The target was the major dog allergen Can f 1: MKTLLLTIGFSLIAILQAQDTPALGKDTVAVSGKWYLKAMTADQEVPEKPDSVTPMILKAQKGGNLEAKITMLTNGQCQNITVVLHKTSEPGKYTAYEGQRVVFIQPSPVRDHYILYCEGELHGRQIRMAKLLGRDPEQSQEALEDFREFSRAKGLNQEILELAQSETCSPGGQ

The starting design was a 71-residue minibinder with three helices: DREKVEAFAYYIIWQYPGAIEKFKSDEELRRFLRSRVEKARGITFSEEEVDAIFELLKKFLSELRALRRGQ

Modelled complex:
């Protein structure tokens, strides 16, 4: 009779087996690697445009988090940016900046493109931004048109910033 | 103008948080801010507005660093 508590161990095994694996889903694996940041827009006019951007590197971490690294050249200065996207229970939804940003990563209907849709708040001011990622350094007009339509549907600024690509960042940029 | 100041400060924190955290002094952060203000698209700021943006950036960085030190 004293061994009836063995069912606790049985229940834990069942829980572990039942809870795999949207964290190992196709979306996490599919977004990993090198991406070109093709375009961006926001719910207000973006106050600067980088002279160029390096590829964004998305690296999968244990537990389904993503690390994003990119370098932006603006006004002769290279700025390295690293952001950790923390997985949530909703597929494709992440948080960043200690929970102050929500990031949605979703495929474009155009092959080899993704849209990052970001929401954040600062002292009661909400900022929403969308970014278009592509695997190919060449621009896709189909993907840009889809991104424009996505941006319109979200009520974002229709002045889309198309970004110049560079494999590396060179200070002085001339 | 407080709304213009806050919007720009928030944009800076949004776009550069990992980069601006590396500045070793207020002077380095202020030079960075002036460089961005000088090239801002269609926006001009008075010296008082630049000072206000700077103070907001320092506040936001302090808050972010405090959150991270919960390690």
């Amino acid at each position: 009779m004293k061994t009836l508590l063995l069912t606790i161990g049985f229940s834990l095994i069942a829980i572990l087996q039942a809870q795999d694996t949207p964290a190992l889903g196709k979306d996490t694996v599919a977004v990993s690697g090198k991406w070109y940041l093709k375009a961006m827009t926001a719910d207000q006019e973006v106050p600067e445009k980088p002279d160029s951007v390096t590829p964004m590197i998305l690296k999968a971490q244990k537990g389904g988090n993503l690390e994003a690294k990119i370098t932006m050249l603006t006004n002769g200065q290279c700025q390295n940016i690293t952001v950790v996207l923390h997985k949530t229970s909703e597929p494709g939804k992440y948080t960043a900046y200690e929970g102050q940003r929500v990031v949605f990563i979703q495929p474009s209907p155009v092959r080899d493109h993704y849209i990052l849709y970001c929401e954040g708040e600062l002292h009661g001011r909400q900022i929403r931004m969308a970014k278009l990622l592509g695997r190919d350094p060449e621009q896709s007009q189909e993907a840009l048109e889809d991104f424009r339509e996505f941006s319109r549907a979200k009520g974002l600024n229709q002045e889309i910033l198309e970004l110049a690509q560079s494999e590396t960042c060179s200070p002085g940029g001339q | 103008d407080r709304e213009k100041v806050e919007a720009f400060a928030y944009y800076i924190i949004w776009q550069y948080p990992g980069a601006i955290e590396k500045f070793k002094s207020d002077e380095e952060l202020r030079r960075f801010l002036r460089s961005r203000v000088e090239k801002a698209r269609g926006i001009t700021f008075s010296e008082e507005e630049v000072d206000a943006i700077f103070e907001l950036l320092k506040k936001f960085l302090s808050e972010l660093r405090a959150l991270r030190r919960g390690q």

The site spread across several strands of the target and their adjoining loops. Binder helix 1 set Tyr10 and Trp14 against the strands bearing target Gly120, Ile127 and Met129. Binder Tyr11, Tyr16, Arg36 and Arg41 gathered around the target loop containing Glu48, while helix 3 reached target Glu98 and His123. The structures and binding outcomes described here were all computed, not measured. Each mutant was built on and compared with the working design, meaning the best sequence up to that point.

## Mutant 1: positions 19 and 59

A19L + K59V left predicted binding about the same. Binder Ala19 had only grazed the target, whereas leucine reached Met72, Thr74, Gln79 and Ile81. However, Val59 gave up most of the lysine's contact with target His123, and binder Tyr16 and Phe32 lost their packing against target Gln79. Gains and losses may have cancelled, and neither edit was kept.

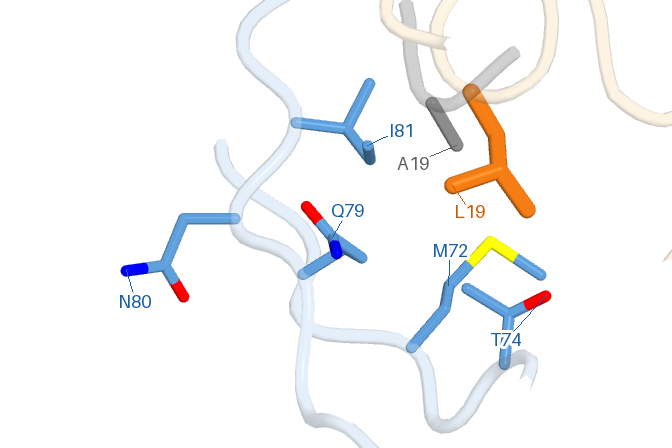
A19L beside target Met72, Thr74, Gln79 and Ile81, with the old side chain gray, the new one orange and target residues blue. Here and below, any dashes link polar atoms that lie close in one sampled model; the text goes by what most predictions agree on, which may be fewer bonds.

## Mutant 2: positions 16 and 32

Y16H + F32R was predicted to weaken binding and was set aside. Binder Tyr16 had hydrogen-bonded to target Glu48, and both original rings had rested against target Gln79. More polar replacements may have undermined that packing, but the mutant could not be placed reliably on the target, so its contacts were unknown.

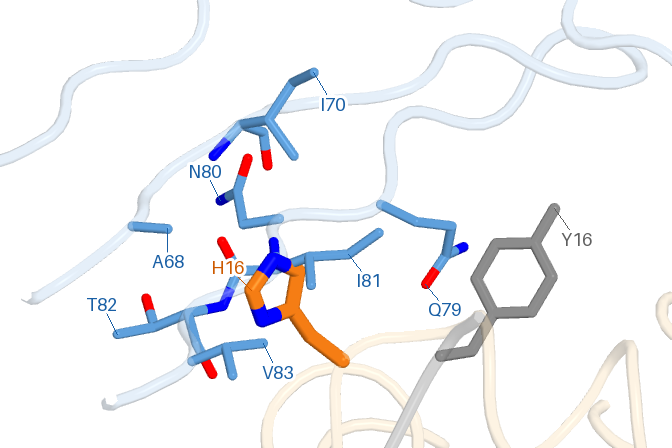
Y16H, overlaid on the working design's pose, near target Gln79, Asn80 and Ile81.

## Mutant 3: positions 16 and 19

Y16H + A19S was also a poorer predicted binder and was dropped. Both positions had faced target Gln79, so the edits put a smaller ring and a new hydroxyl beside the same strand. No dependable model of the complex emerged to show which mattered.

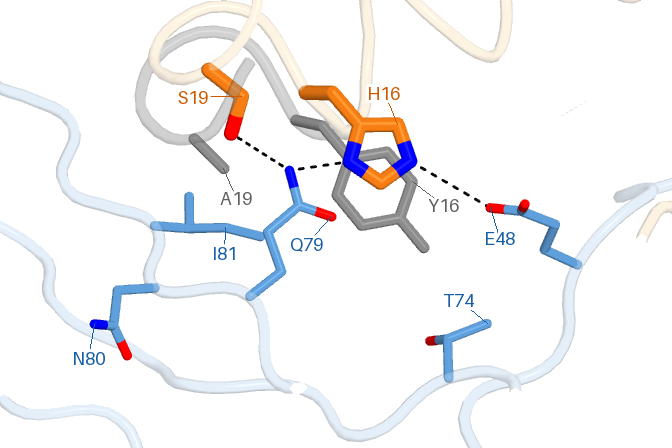
Y16H and A19S with target Glu48, Thr74, Gln79 and Asn80.

## Mutant 4: positions 14 and 41

With W14S + R41H, predicted affinity was lower, and the working design stood. Binder Trp14 had covered target Arg101, Cys118, Glu119 and Met129, while binder Arg41 had hydrogen-bonded to the target's Val46 backbone and formed a salt bridge with Glu159. The new arrangement was uncertain, but serine lacks a ring's bulk and histidine lacks arginine's reach and steady charge, so either edit could have been responsible.

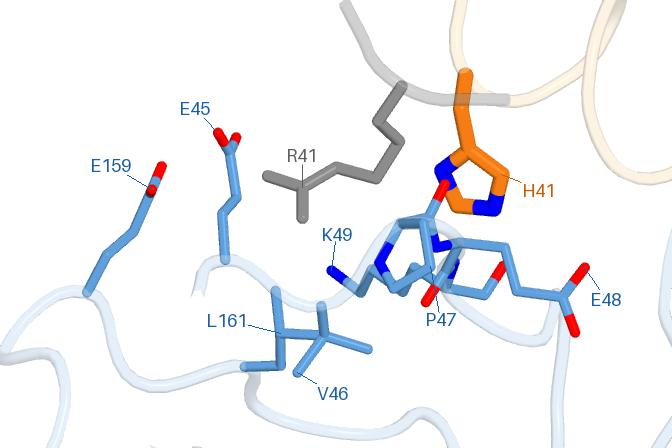
R41H, overlaid on the working design's pose, near target Val46, Pro47, Glu48 and Glu159.

## Mutant 5: positions 10 and 16

Y10W + Y16R was predicted to diminish binding and was discarded. Binder Tyr10 had hydrogen-bonded to the target backbone at Gly120 and Glu121, and Tyr16 to target Glu48. A wider ring or a long charged chain may have fitted poorly, although no trustworthy pose was available to confirm either idea.

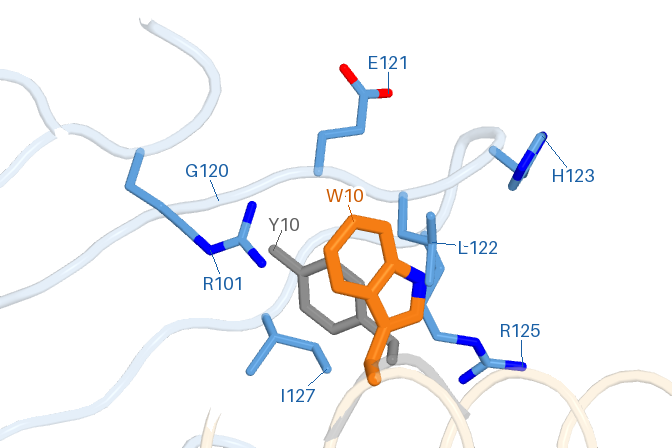
Y10W, overlaid on the working design's pose, beside target Gly120, Glu121, Leu122 and Ile127.

## Mutant 6: positions 36 and 59

R36E + K59N gave a poorer predicted binder and was not kept. Binder Arg36 had formed a salt bridge with target Glu48, and Lys59 had leaned on target His123. The mutant's placement was unresolved, but reversing the charge at position 36 plausibly turned attraction into repulsion.

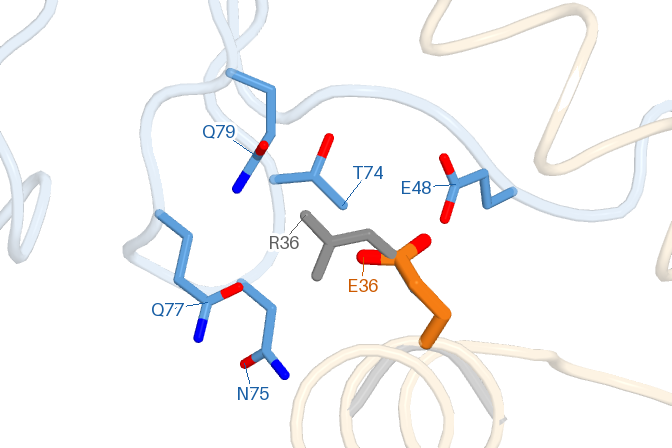
R36E, overlaid on the working design's pose, near target Glu48, Thr74 and Asn75.

## Mutant 7: positions 36 and 41

R36N + R41K lowered predicted affinity and was rejected. The two binder arginines had paired with target Glu48 and Glu159, respectively. Asparagine removed one charge, while lysine kept the other but lacked arginine's broad hydrogen-bonding group. Either loss might have mattered, though the new contacts could not be modelled with confidence.

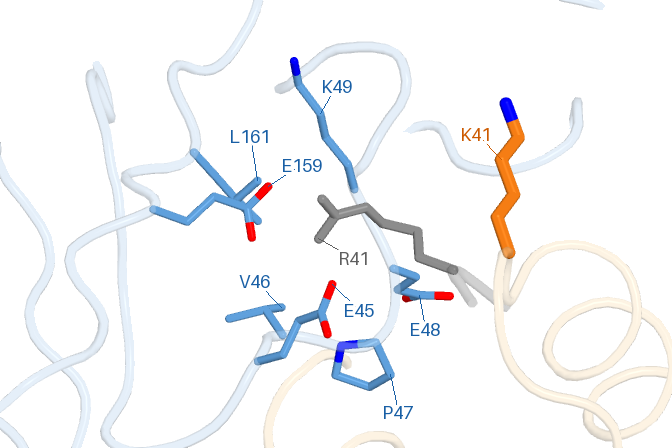
R41K, overlaid on the working design's pose, with target Val46, Pro47, Glu48 and Glu159.

## Mutant 8: positions 16 and 59

Y16H + K59N made little difference to predicted binding and was not adopted. Binder His16 preserved the hydrogen bond to target Glu48. Asn59 let go of target His123, but the pose shifted and binder Tyr10 engaged that residue instead. Tolerance of this pair suggested that the partner edits F32R, A19S and R36E had contributed to the earlier declines.

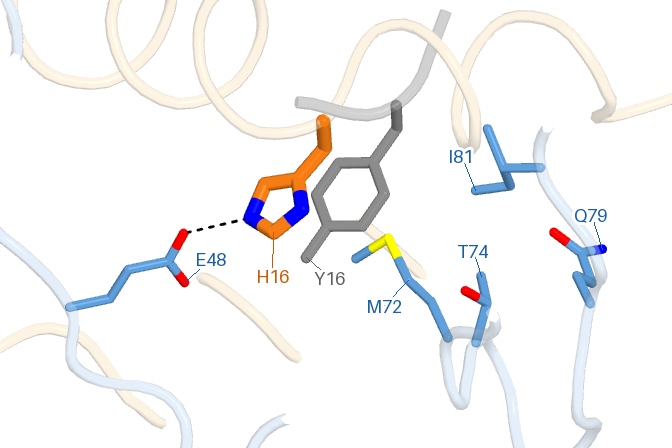
Y16H among target Glu48, Met72, Thr74 and Gln79.

## Mutant 9: positions 32 and 39

F32L + K39L was predicted to weaken binding, so the starting sequence remained the working design. Binder Phe32 had lain against target Gln79, and Lys39 against target Asn75. Short, branched leucines may have suited these polar neighbors less well, but without a reliable pose the cause stayed open.

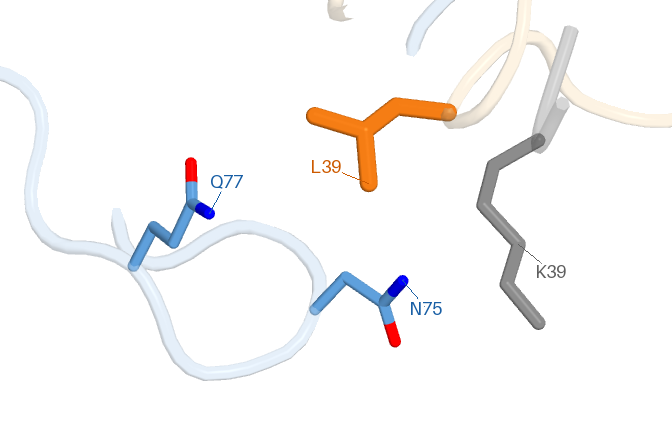
K39L near target Asn75 and Gln77.

## Mutant 10: positions 14 and 22

W14F + K22Q was predicted to boost binding greatly and became the working design. Binder Phe14 retained the tryptophan's packing partners and added target Gly120 and Ile127, suggesting that the smaller ring sat more snugly on the strands. Its backbone hydrogen bond moved from target Tyr97 to Arg101.

Binder Lys22 had made no lasting contact, whereas Gln22 lay against target Gln79 and hydrogen-bonded to the Asn80 backbone. Elsewhere, binder Glu6 gained a salt bridge with target Arg125. Both edits brought new contacts, so neither could be given sole credit.

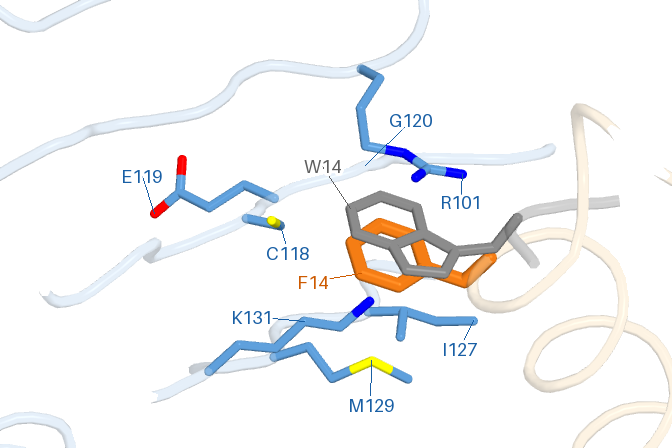
W14F against target Arg101, Cys118, Gly120, Ile127 and Met129.

## Mutant 11: positions 13 and 17

I13Y + P17A was a better predicted binder, and both edits were carried forward. Binder Tyr13 kept the isoleucine's contact with target Leu122 and also reached Gln100, adding packing and a hydrogen bond. A ring with a polar tip appeared to suit this mixed surface. Ala17 touched target Tyr97 as proline had, and its own contribution could not be separated.

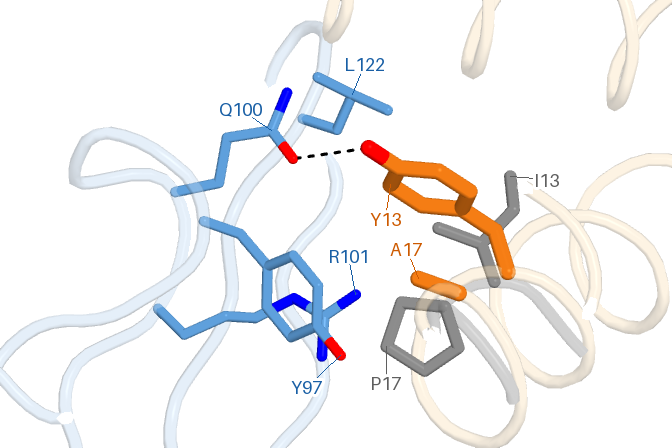
I13Y and P17A with target Tyr97, Gln100, Arg101 and Leu122.

## Mutant 12: positions 15 and 39

Predicted affinity was lower for Q15D + K39Y, which was dropped. Binder Asp15 turned a hydrogen bond with target Lys131 into a salt bridge, but brought its negative charge close to target Glu48. Tyr39 offered target Asp51 only a hydrogen bond in place of lysine's salt bridge, and binder Arg36 also lost its bridge to Asp51. One new charge pair apparently could not offset a poorer match to the acidic loop.

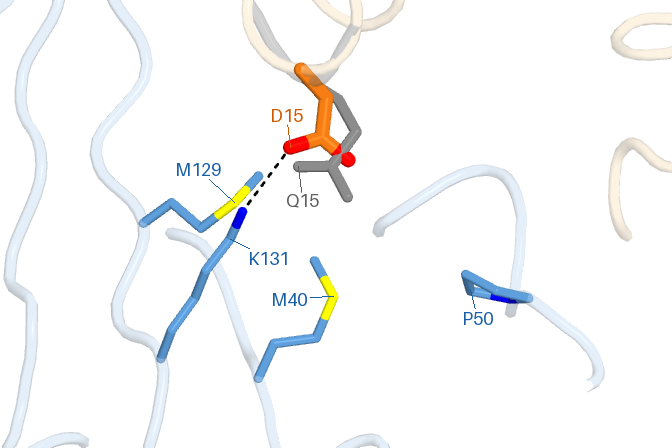
Q15D near target Met40, Pro50, Met129 and Lys131.

## Mutant 13: positions 10 and 16

Y10L + Y16H left predicted affinity essentially unchanged and was not retained. Binder Leu10 lost the tyrosine's hydrogen bond to the target backbone, but still packed against Leu122 and Arg125 and added Ile127. His16 again held the hydrogen bond to target Glu48. Packing therefore seemed more important at position 10 than the hydroxyl.

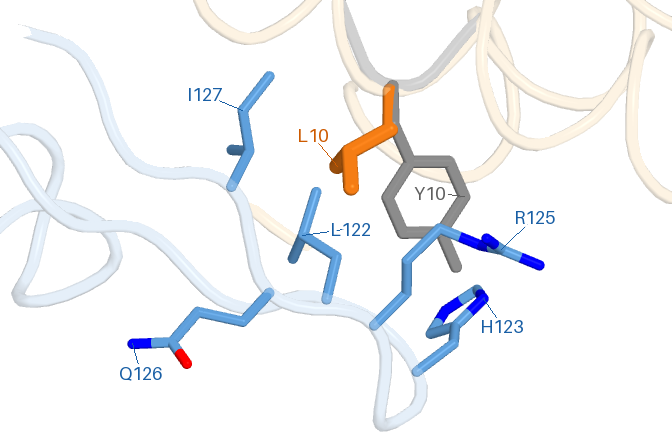
Y10L beside target Leu122, Arg125 and Ile127.

## Mutant 14: positions 21 and 23

E21K + F23M had no clear effect on predicted binding, and the working design stayed. Binder Glu21 had merely brushed target Tyr97, as Phe23 had the patch around target Thr74. Neither replacement made a persistent contact, consistent with positions at the rim of the interface.

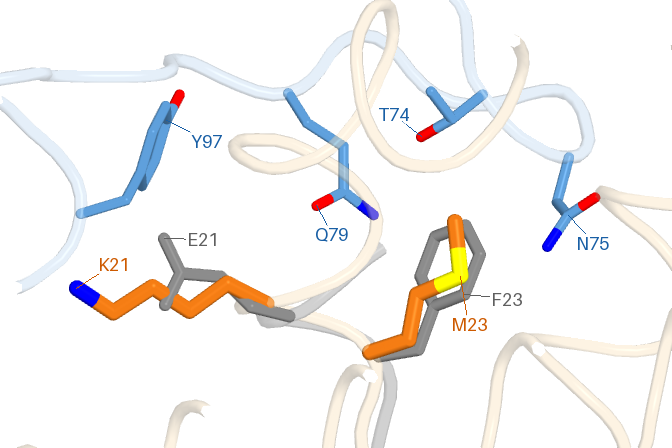
E21K and F23M with target Thr74, Asn75, Gln79 and Tyr97.

## Mutant 15: positions 28 and 60

E28Q + F60Y was predicted to strengthen binding, and both edits were kept. Binder Gln28 made the same backbone hydrogen bond to target Asn75 as glutamate had, and Tyr60, like phenylalanine, rested on target Leu122 and His123. These contacts did not explain the gain. An indirect effect was possible, since binder Tyr10 traded its hydrogen bond to the target's Leu122 backbone for bonds to Gly120 and Glu121.

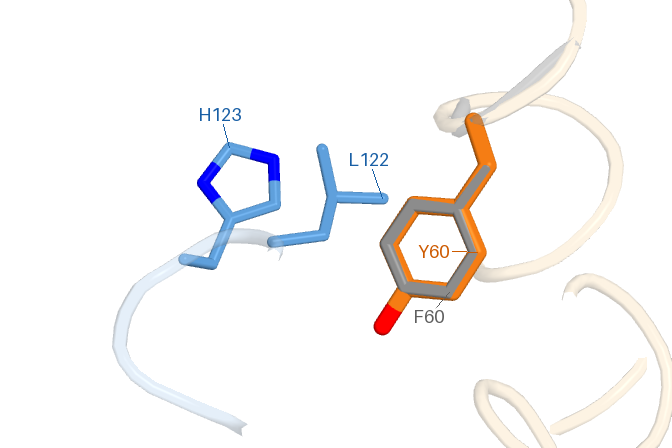
F60Y against target Leu122 and His123.

## The resulting design

The best design carried I13Y + W14F + P17A + K22Q + E28Q + F60Y. It was a far better predicted binder than the start, and its interface was modelled with confidence.

Its sequence was: DREKVEAFAYYIYFQYAGAIEQFKSDEQLRRFLRSRVEKARGITFSEEEVDAIFELLKKYLSELRALRRGQ

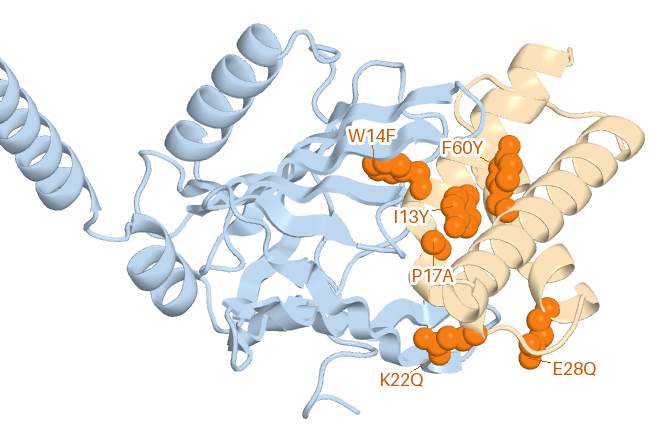
The whole complex, with the target pale blue, the binder pale orange and side chains that differ from the start as orange spheres.

The predictions favored a binder whose first helix carried the interface, with aromatic or other nonpolar side chains over the target's strands. The preferred combination had phenylalanine at position 14, tyrosine at 13 spanning target Gln100 and Leu122, and glutamine at 22 reaching the target's Asn80 backbone. Position 10 accepted tyrosine or leucine. Position 16 supplied a hydrogen bond to target Glu48, with histidine matching tyrosine only in some combinations. On helix 3, an aromatic ring at 60 covered target Leu122 and His123.

Facing target Glu48, Asp51 and Glu159, the predictions favored keeping the positive charges of binder Arg36, Lys39 and Arg41. Because all edits came in pairs, preferences at single positions remained inferences. Within that limit, the changes to avoid were replacing those basic residues, giving up the ring at binder position 14 or 32, and placing an acidic side chain at 15 or 36, close to target Glu48.